Engineer: The target is a SnoaL-like domain-containing protein from the Terrabacteria group.

Target sequence: MTLSYAAGHDLLDALVEARMRYDGDAFTALFAEEAQVSLDPFTAPLTGHNALRAYLLEAAEAERHYDLAVERHWVSGDTVLAAWHASWTRRTDESKVRQAGFLAAEVGGDGRIVRLRLWTVTREPLAG

Starting binder sequence: MSKKMSKEELKDFIKFALEFQERQSEEIYELYGDDPEKFKKAQDYADKIIKYLIEDLKGKLEEL

This is the structural model for those sequences.
């Protein structure tokens, strides 16, 4: 499947909006039923909608003032690539967390993400 | 044609990621520059993350 640049843009907008709102229904609707999400290259992926909903619940409990933005995106075949950055206040100790990194979203024939991979650099002031 | 466009997009993404790596070093220095041990750990981790990304994408590029 070959995605248009605009389709990639629209998918990323929906992903960002759902993630920022912790909207489990909107978020999981973007993913195939058994989609795999790798939060980093070293750990086992989250698999399926239940794991994704759990991830969002944990994020909502840990984050305050979460901000997420895509700086730039590319489309290569069935894959959307993006550079993104995020920031939030950690609820437990009020430290400011900043992240920047990349993602690759492989999209299936029905337009839903089948595999999402993140490469994330996290930056915290001295508390981290 | 479609494959050629995908290859050019992938090359541009790789270029962007390499430029990002350079900017990350400056930001890591600003944050941890007074602590050589933290600076090295943060720099090594960021370099490792970007290295994994680049190697994966270069492998994909060679398959196209």
């Amino acid at each position: 499947m070959t995605l248009s640049y605009a389709a990639g843009h629209d998918l990323l907008d929906a992903l960002v909006e759902a993630r920022m709102r912790y909207d489990g229904d909107a978020f999981t609707a973007l993913f195939a039923e058994e989609a795999q999400v790798s939060l980093d290259p070293f750990t086992a992926p989250l698999t399926g909608h239940n794991a994704l909903r759990a991830y969002l619940l944990e994020a909502a409990e840990a984050e305050r003032h979460y901000d997420l933005a895509v700086e730039r995106h590319w489309v290569s075949g069935d894959t959307v690539l993006a550079a993104w950055h995020a920031s939030w206040t950690r609820r437990t100790d009020e430290s400011k967390v900043r992240q920047a990194g990349f993602l690759a979203a492989e999209v299936g024939g029905d337009g839903r993400i089948v595999r999402l991979r993140l490469w994330t650099v996290t930056r915290e002031p001295l508390a981290g | 044609m479609s494959k050629k466009m995908s290859k050019e997009e992938l090359k541009d993404f790789i270029k962007f990621a390499l430029e990002f790596q350079e900017r990350q070093s400056e930001e890591i220095y600003e944050l941890y520059g007074d602590d050589p041990e933290k600076f090295k750990k943060a720099q090594d981790y960021a370099d490792k993350i970007i290295k994994y990304l680049i190697e994966d994408l270069k492998g994909k590029l060679e398959e196209l």

Analyst: Every structure and binding effect discussed here is a prediction, and none is measured.

Engineer: Assume L53W is introduced in the binder's second helix. Is binding predicted to drop?

Analyst: Yes, it is predicted to drop sharply. Binder L53 rests against target F102 and W119, and with tryptophan there, no reliable complex emerges. The larger ring probably cannot fit beside those aromatics. The starting design remains the current lead.

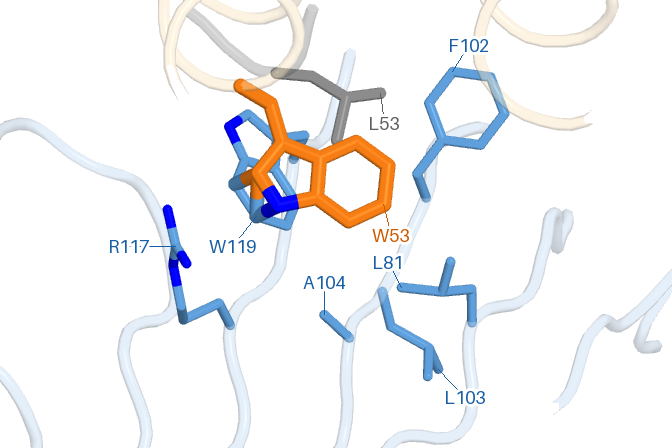
L53W near target F102 and W119, with the old side chain gray, the new one orange and target residues blue. Only one of the repeated predictions is pictured each time, with dashes for its possible hydrogen bonds; the text goes by what most predictions agree on, which may be fewer bonds.

Engineer: Classify the effect of D12P, in the first helix, on affinity: enhancing, neutral or detrimental?

Analyst: About neutral in the prediction, so it is not kept. Binder D12 forms a salt bridge with target R72 and a hydrogen bond to W74, whereas proline only grazes W74. New contacts from binder K3 and M5 to target S76, D78 and T79 may compensate.

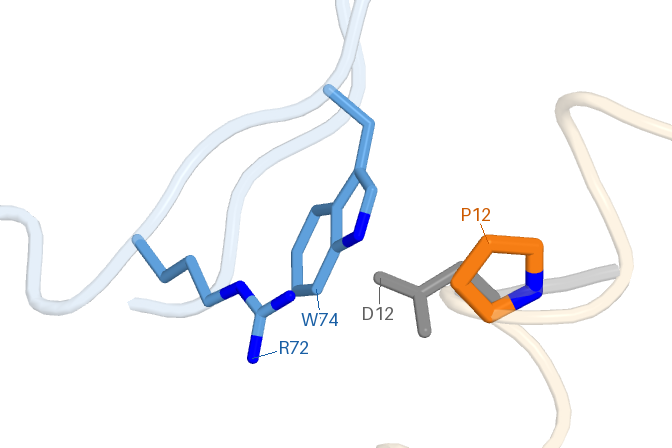
D12P beside target R72 and W74.

Engineer: Predict the outcome of F20I on complex formation.

Analyst: It is predicted to be strongly disfavoured. Binder F20, in the first helix, lies against target A100 and F102, and the isoleucine candidate has no convincing bound arrangement. A shorter, branched side chain probably cannot cover that surface as the flat ring does.

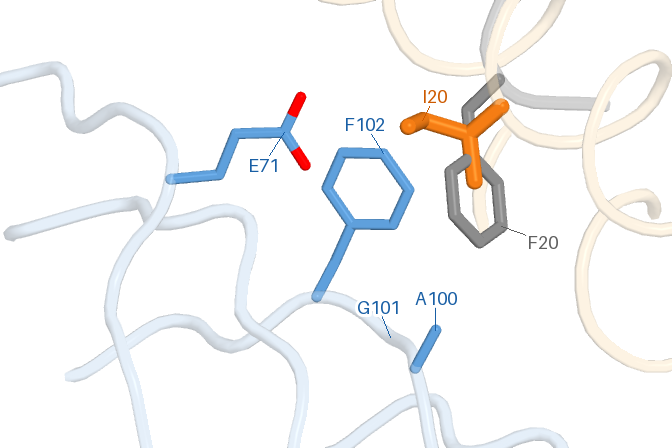
F20I with target A100, G101 and F102.

Engineer: Pick the word for the K60R candidate's binding: stronger or weaker?

Analyst: Weaker, by prediction. Binder K60, in the second helix, just brushes target R117, and arginine brings its positive charge close to that residue. Repulsion is a likely cause, so the current lead stands.

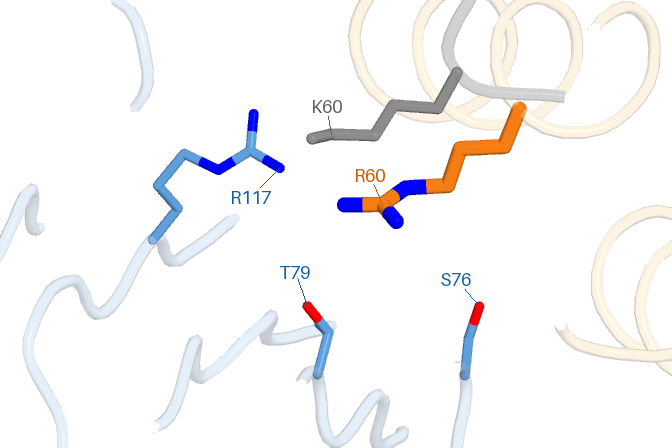
K60R near target S76, T79 and R117.

Engineer: Assume K60I goes in instead. Is binding predicted to drop?

Analyst: No, it is predicted to rise, and this becomes the current lead. Isoleucine settles against target T79 and removes the positive charge near R117, either of which could help. The binder's N-terminal contacts also shift, with M5 reaching target W74 and S76.

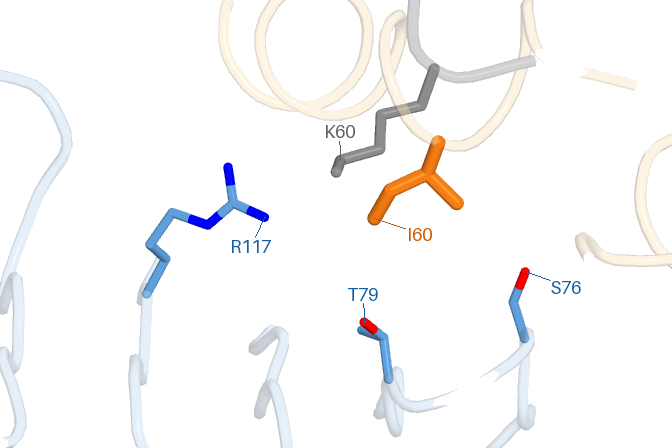
K60I near target S76, T79 and R117.

Engineer: How would you classify F16Y, R23F and E27K together, all in the first helix?

Analyst: Highly detrimental to predicted affinity, with no dependable pose. In the current lead, binder F16 nestles among target residues including W74 and F102, while binder R23 and E27 form salt bridges with target E71 and R123, respectively. The edits remove both charge pairings and add a hydroxyl in a snug site, but none can be blamed individually.

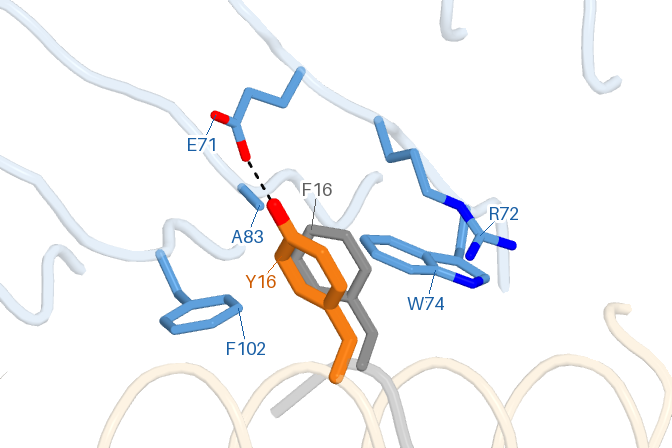
F16Y among target E71, R72, W74, A83 and F102.

Engineer: What is the prediction for I60Q on complex formation?

Analyst: It is predicted to be essentially unaffected, so isoleucine stays. Glutamine trades packing on target T79 for a hydrogen bond to R117. Both uncharged residues fare alike, which suggests that shedding the positive charge matters more than the particular contact.

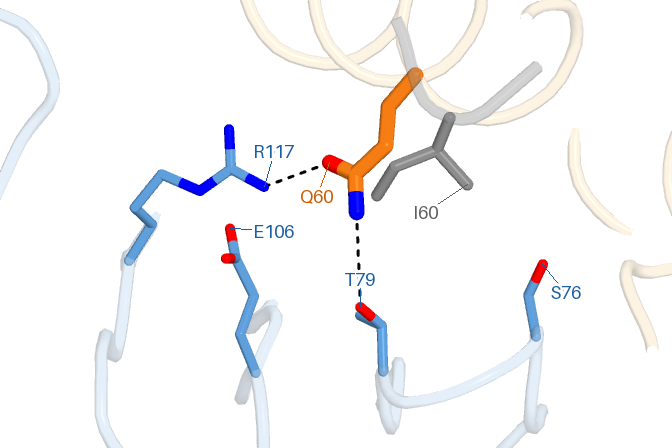
I60Q with target T79, E106 and R117.

Engineer: Is the D12V candidate's binding stronger or weaker?

Analyst: Far weaker in the prediction, without a credible complex. Valine cannot keep the polar links to target R72 and W74, but proline gives those up too and is tolerated. The lost contacts alone therefore don't explain this result.

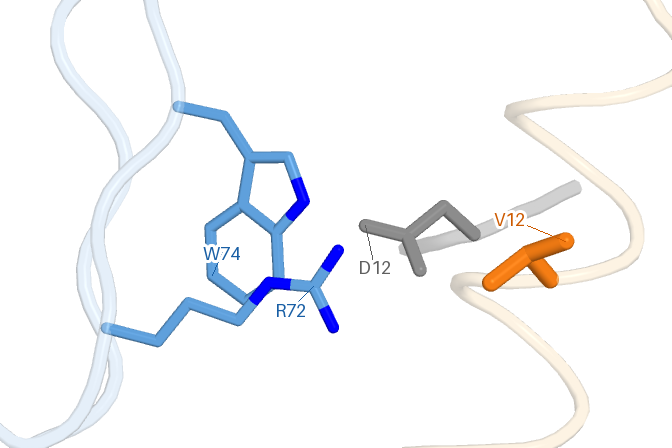
D12V beside target R72 and W74.

Engineer: Suppose L64Q is made at the binder's C-terminus. Is binding predicted to drop?

Analyst: No, it is predicted to rise greatly, and L64Q joins K60I in the current lead. Leucine has no lasting contact, whereas glutamine lies against target S76 and hydrogen-bonds to its side chain and backbone. The amide plausibly fastens a loose end to this polar edge.

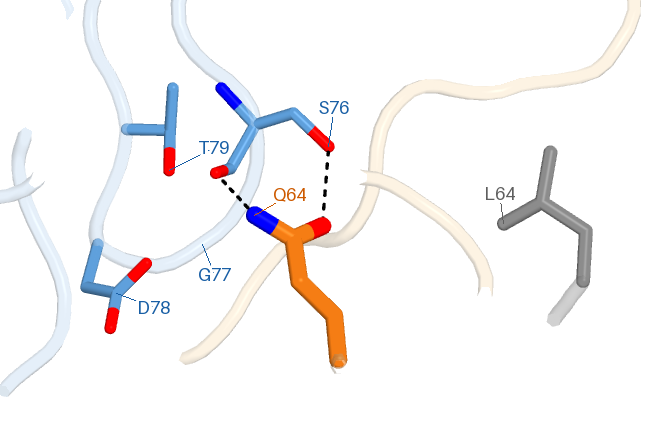
L64Q near target S76, G77, D78 and T79, with the old binder overlaid on the new pose.

Engineer: Classify I49L, in the second helix: enhancing, neutral or detrimental?

Analyst: Strongly detrimental, as modelled, so the current lead holds. Leucine touches the same target residues as isoleucine: P41, F42, W119, T120 and V121. Elsewhere, binder A46 leaves target V121, and binder D56 and Q64 lose hydrogen bonds to target W119 and the S76 backbone. The altered branching may nudge the helix.

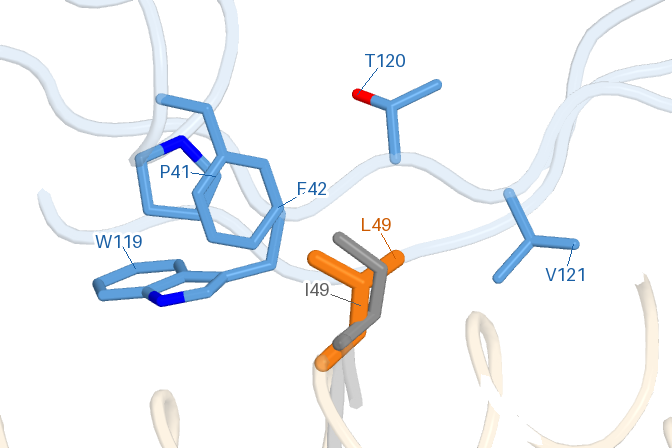
I49L against target P41, F42, W119, T120 and V121.

Engineer: Predict the outcome of F16V, I49L and L61Y together.

Analyst: Complex formation is predicted to be favoured, and all three enter the current lead. Binder V16 keeps target W74 and F102 but gives up E71, R72 and A83. Binder L49 holds its patch apart from target V121, and Y61, like the leucine before it, only skims target S76. Binder S2 and K3 gain contacts with target L3, G77 and D78. Since I49L alone fares poorly, its effect seems to depend on its companions, though neither can be singled out.

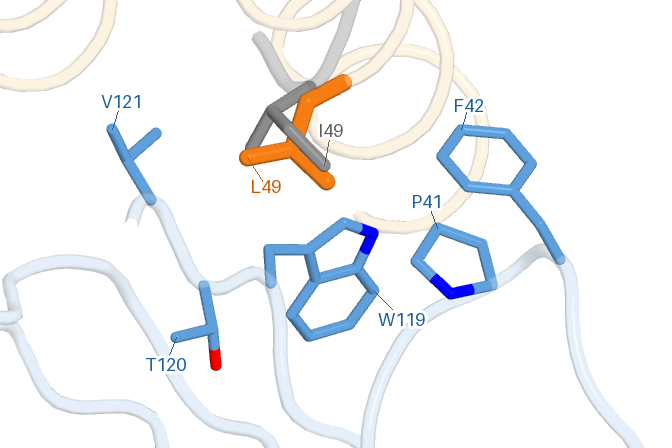
I49L with target P41, F42, W119, T120 and V121.

Engineer: Stronger or weaker for the candidate with S6L, S25N and G59A?

Analyst: Much weaker, as computed. These positions, in the binder's opening loop, first helix and second helix, make no stable target contact before or after. Binder S2 loses its hold on target L3, G77 and D78, so the effect may be indirect, but the contacts don't identify a cause.

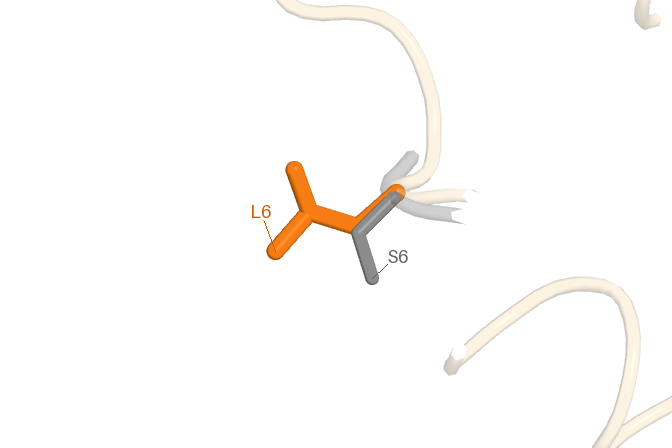
S6L, with no target residue near enough to be drawn.

Engineer: Assume M1Q, Y52N and L57V are introduced. Is binding predicted to drop?

Analyst: No, it is predicted to stay level, and the current lead is unchanged. In the second helix, binder N52 keeps target F42, loses P41 and gains a hydrogen bond to W119, perhaps an even trade. Binder V57 still meets target L81, and position 1 remains marginal. The binder's S2 contacts vanish here too, so they appear dispensable.

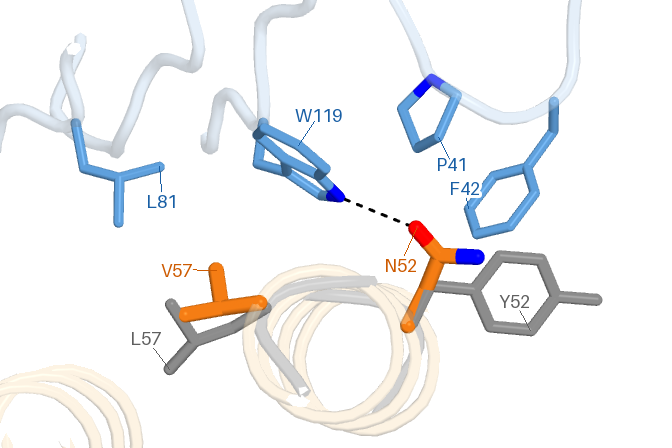
Y52N and L57V with target P41, F42, L81 and W119.

Engineer: Classify the combined effect of M1Q, D56A and L57V on affinity.

Analyst: Predicted to be neutral, so none is carried forward. Binder A56 leans on target W119 as the aspartate does, V57 retains target L81, and Q1 hardly reaches the target. In this combination, the second helix seems to manage with smaller side chains and no charge at 56.

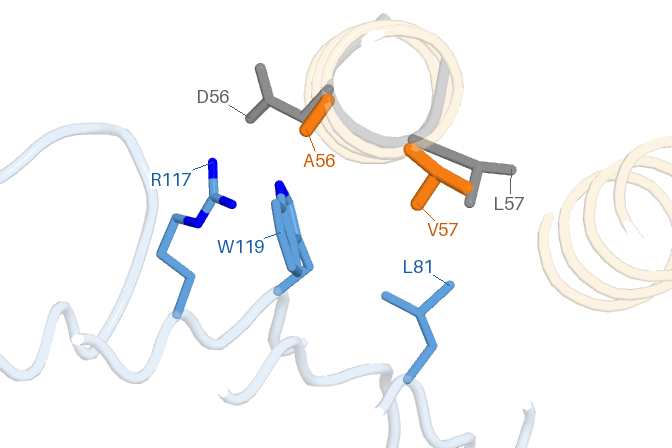
D56A and L57V near target L81, R117 and W119.

Engineer: Predict what S6L alone does to complex formation.

Analyst: It is predicted to be heavily disfavoured. Unlike serine, leucine engages target S76 and G77, including a backbone hydrogen bond to S76, while binder S2 loses its contacts. The loop may be rearranging unfavourably, but neutral candidates lose those S2 contacts as well, so the size of the drop is unexplained.

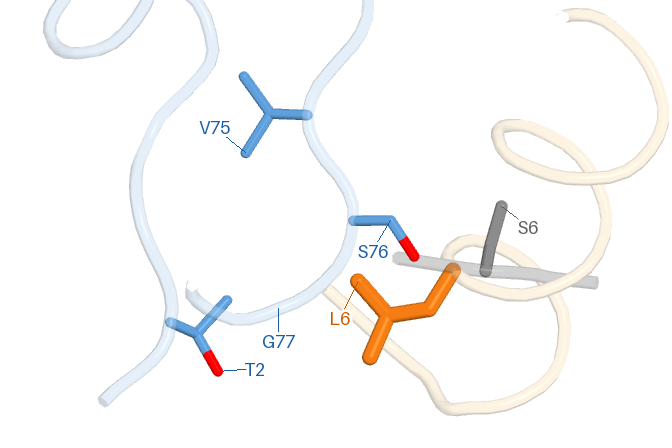
S6L near target V75, S76 and G77, with the old binder overlaid on the new pose.

Engineer: Pick the word for the D56M candidate's binding: stronger or weaker?

Analyst: Far weaker, by prediction. Methionine keeps target W119 and adds L81 and A104, yet binder S2 and K3 lose hydrogen bonds to target L3 and D78. With aspartate and alanine both accommodated, the longer side chain may disturb how the binder sits.

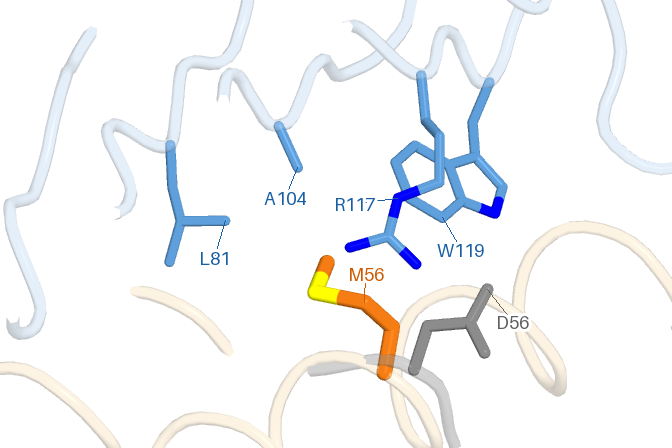
D56M among target L81, A104, R117 and W119.

Engineer: Which design comes out best overall?

Analyst: The one carrying F16V, I49L, K60I, L61Y and L64Q. It is predicted to bind far better than the start, with a confidently modelled interface.

Final sequence: MSKKMSKEELKDFIKVALEFQERQSEEIYELYGDDPEKFKKAQDYADKLIKYLIEDLKGIYEEQ

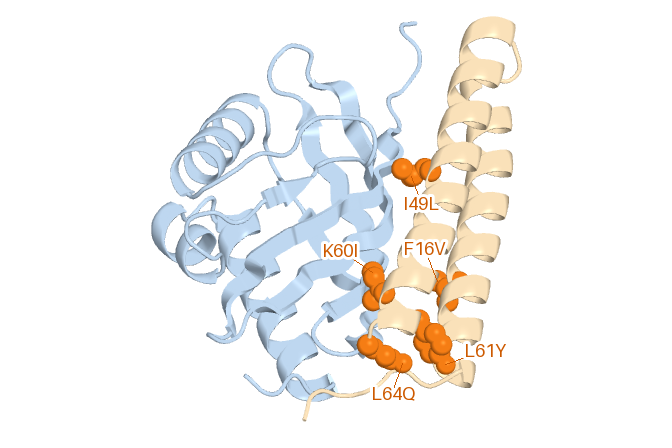
The final complex, with the target pale blue, the binder pale orange and side chains that differ from the start as orange spheres.

Engineer: What does this target want from a binder?

Analyst: The predictions favour closely fitted hydrophobic side chains over target W74, F102 and W119 and the P41 and F42 loop. Binder F13, V16, F20, L49 and L53 supply that core, with an aromatic ring preferred to isoleucine at 20 and leucine to tryptophan at 53. Around it, they favour an uncharged residue at binder 60 near target R117, and glutamine at 64 to hydrogen-bond with target S76. Binder D12 and E27 provide salt bridges to target arginines, although the one from D12 is not essential.

They argue against valine at binder 12, leucine at 6, methionine at 56, and leucine at 49 without its accompanying edits. Extra contact at a single position is no guarantee of better predicted binding, because the rest of the interface can shift with it.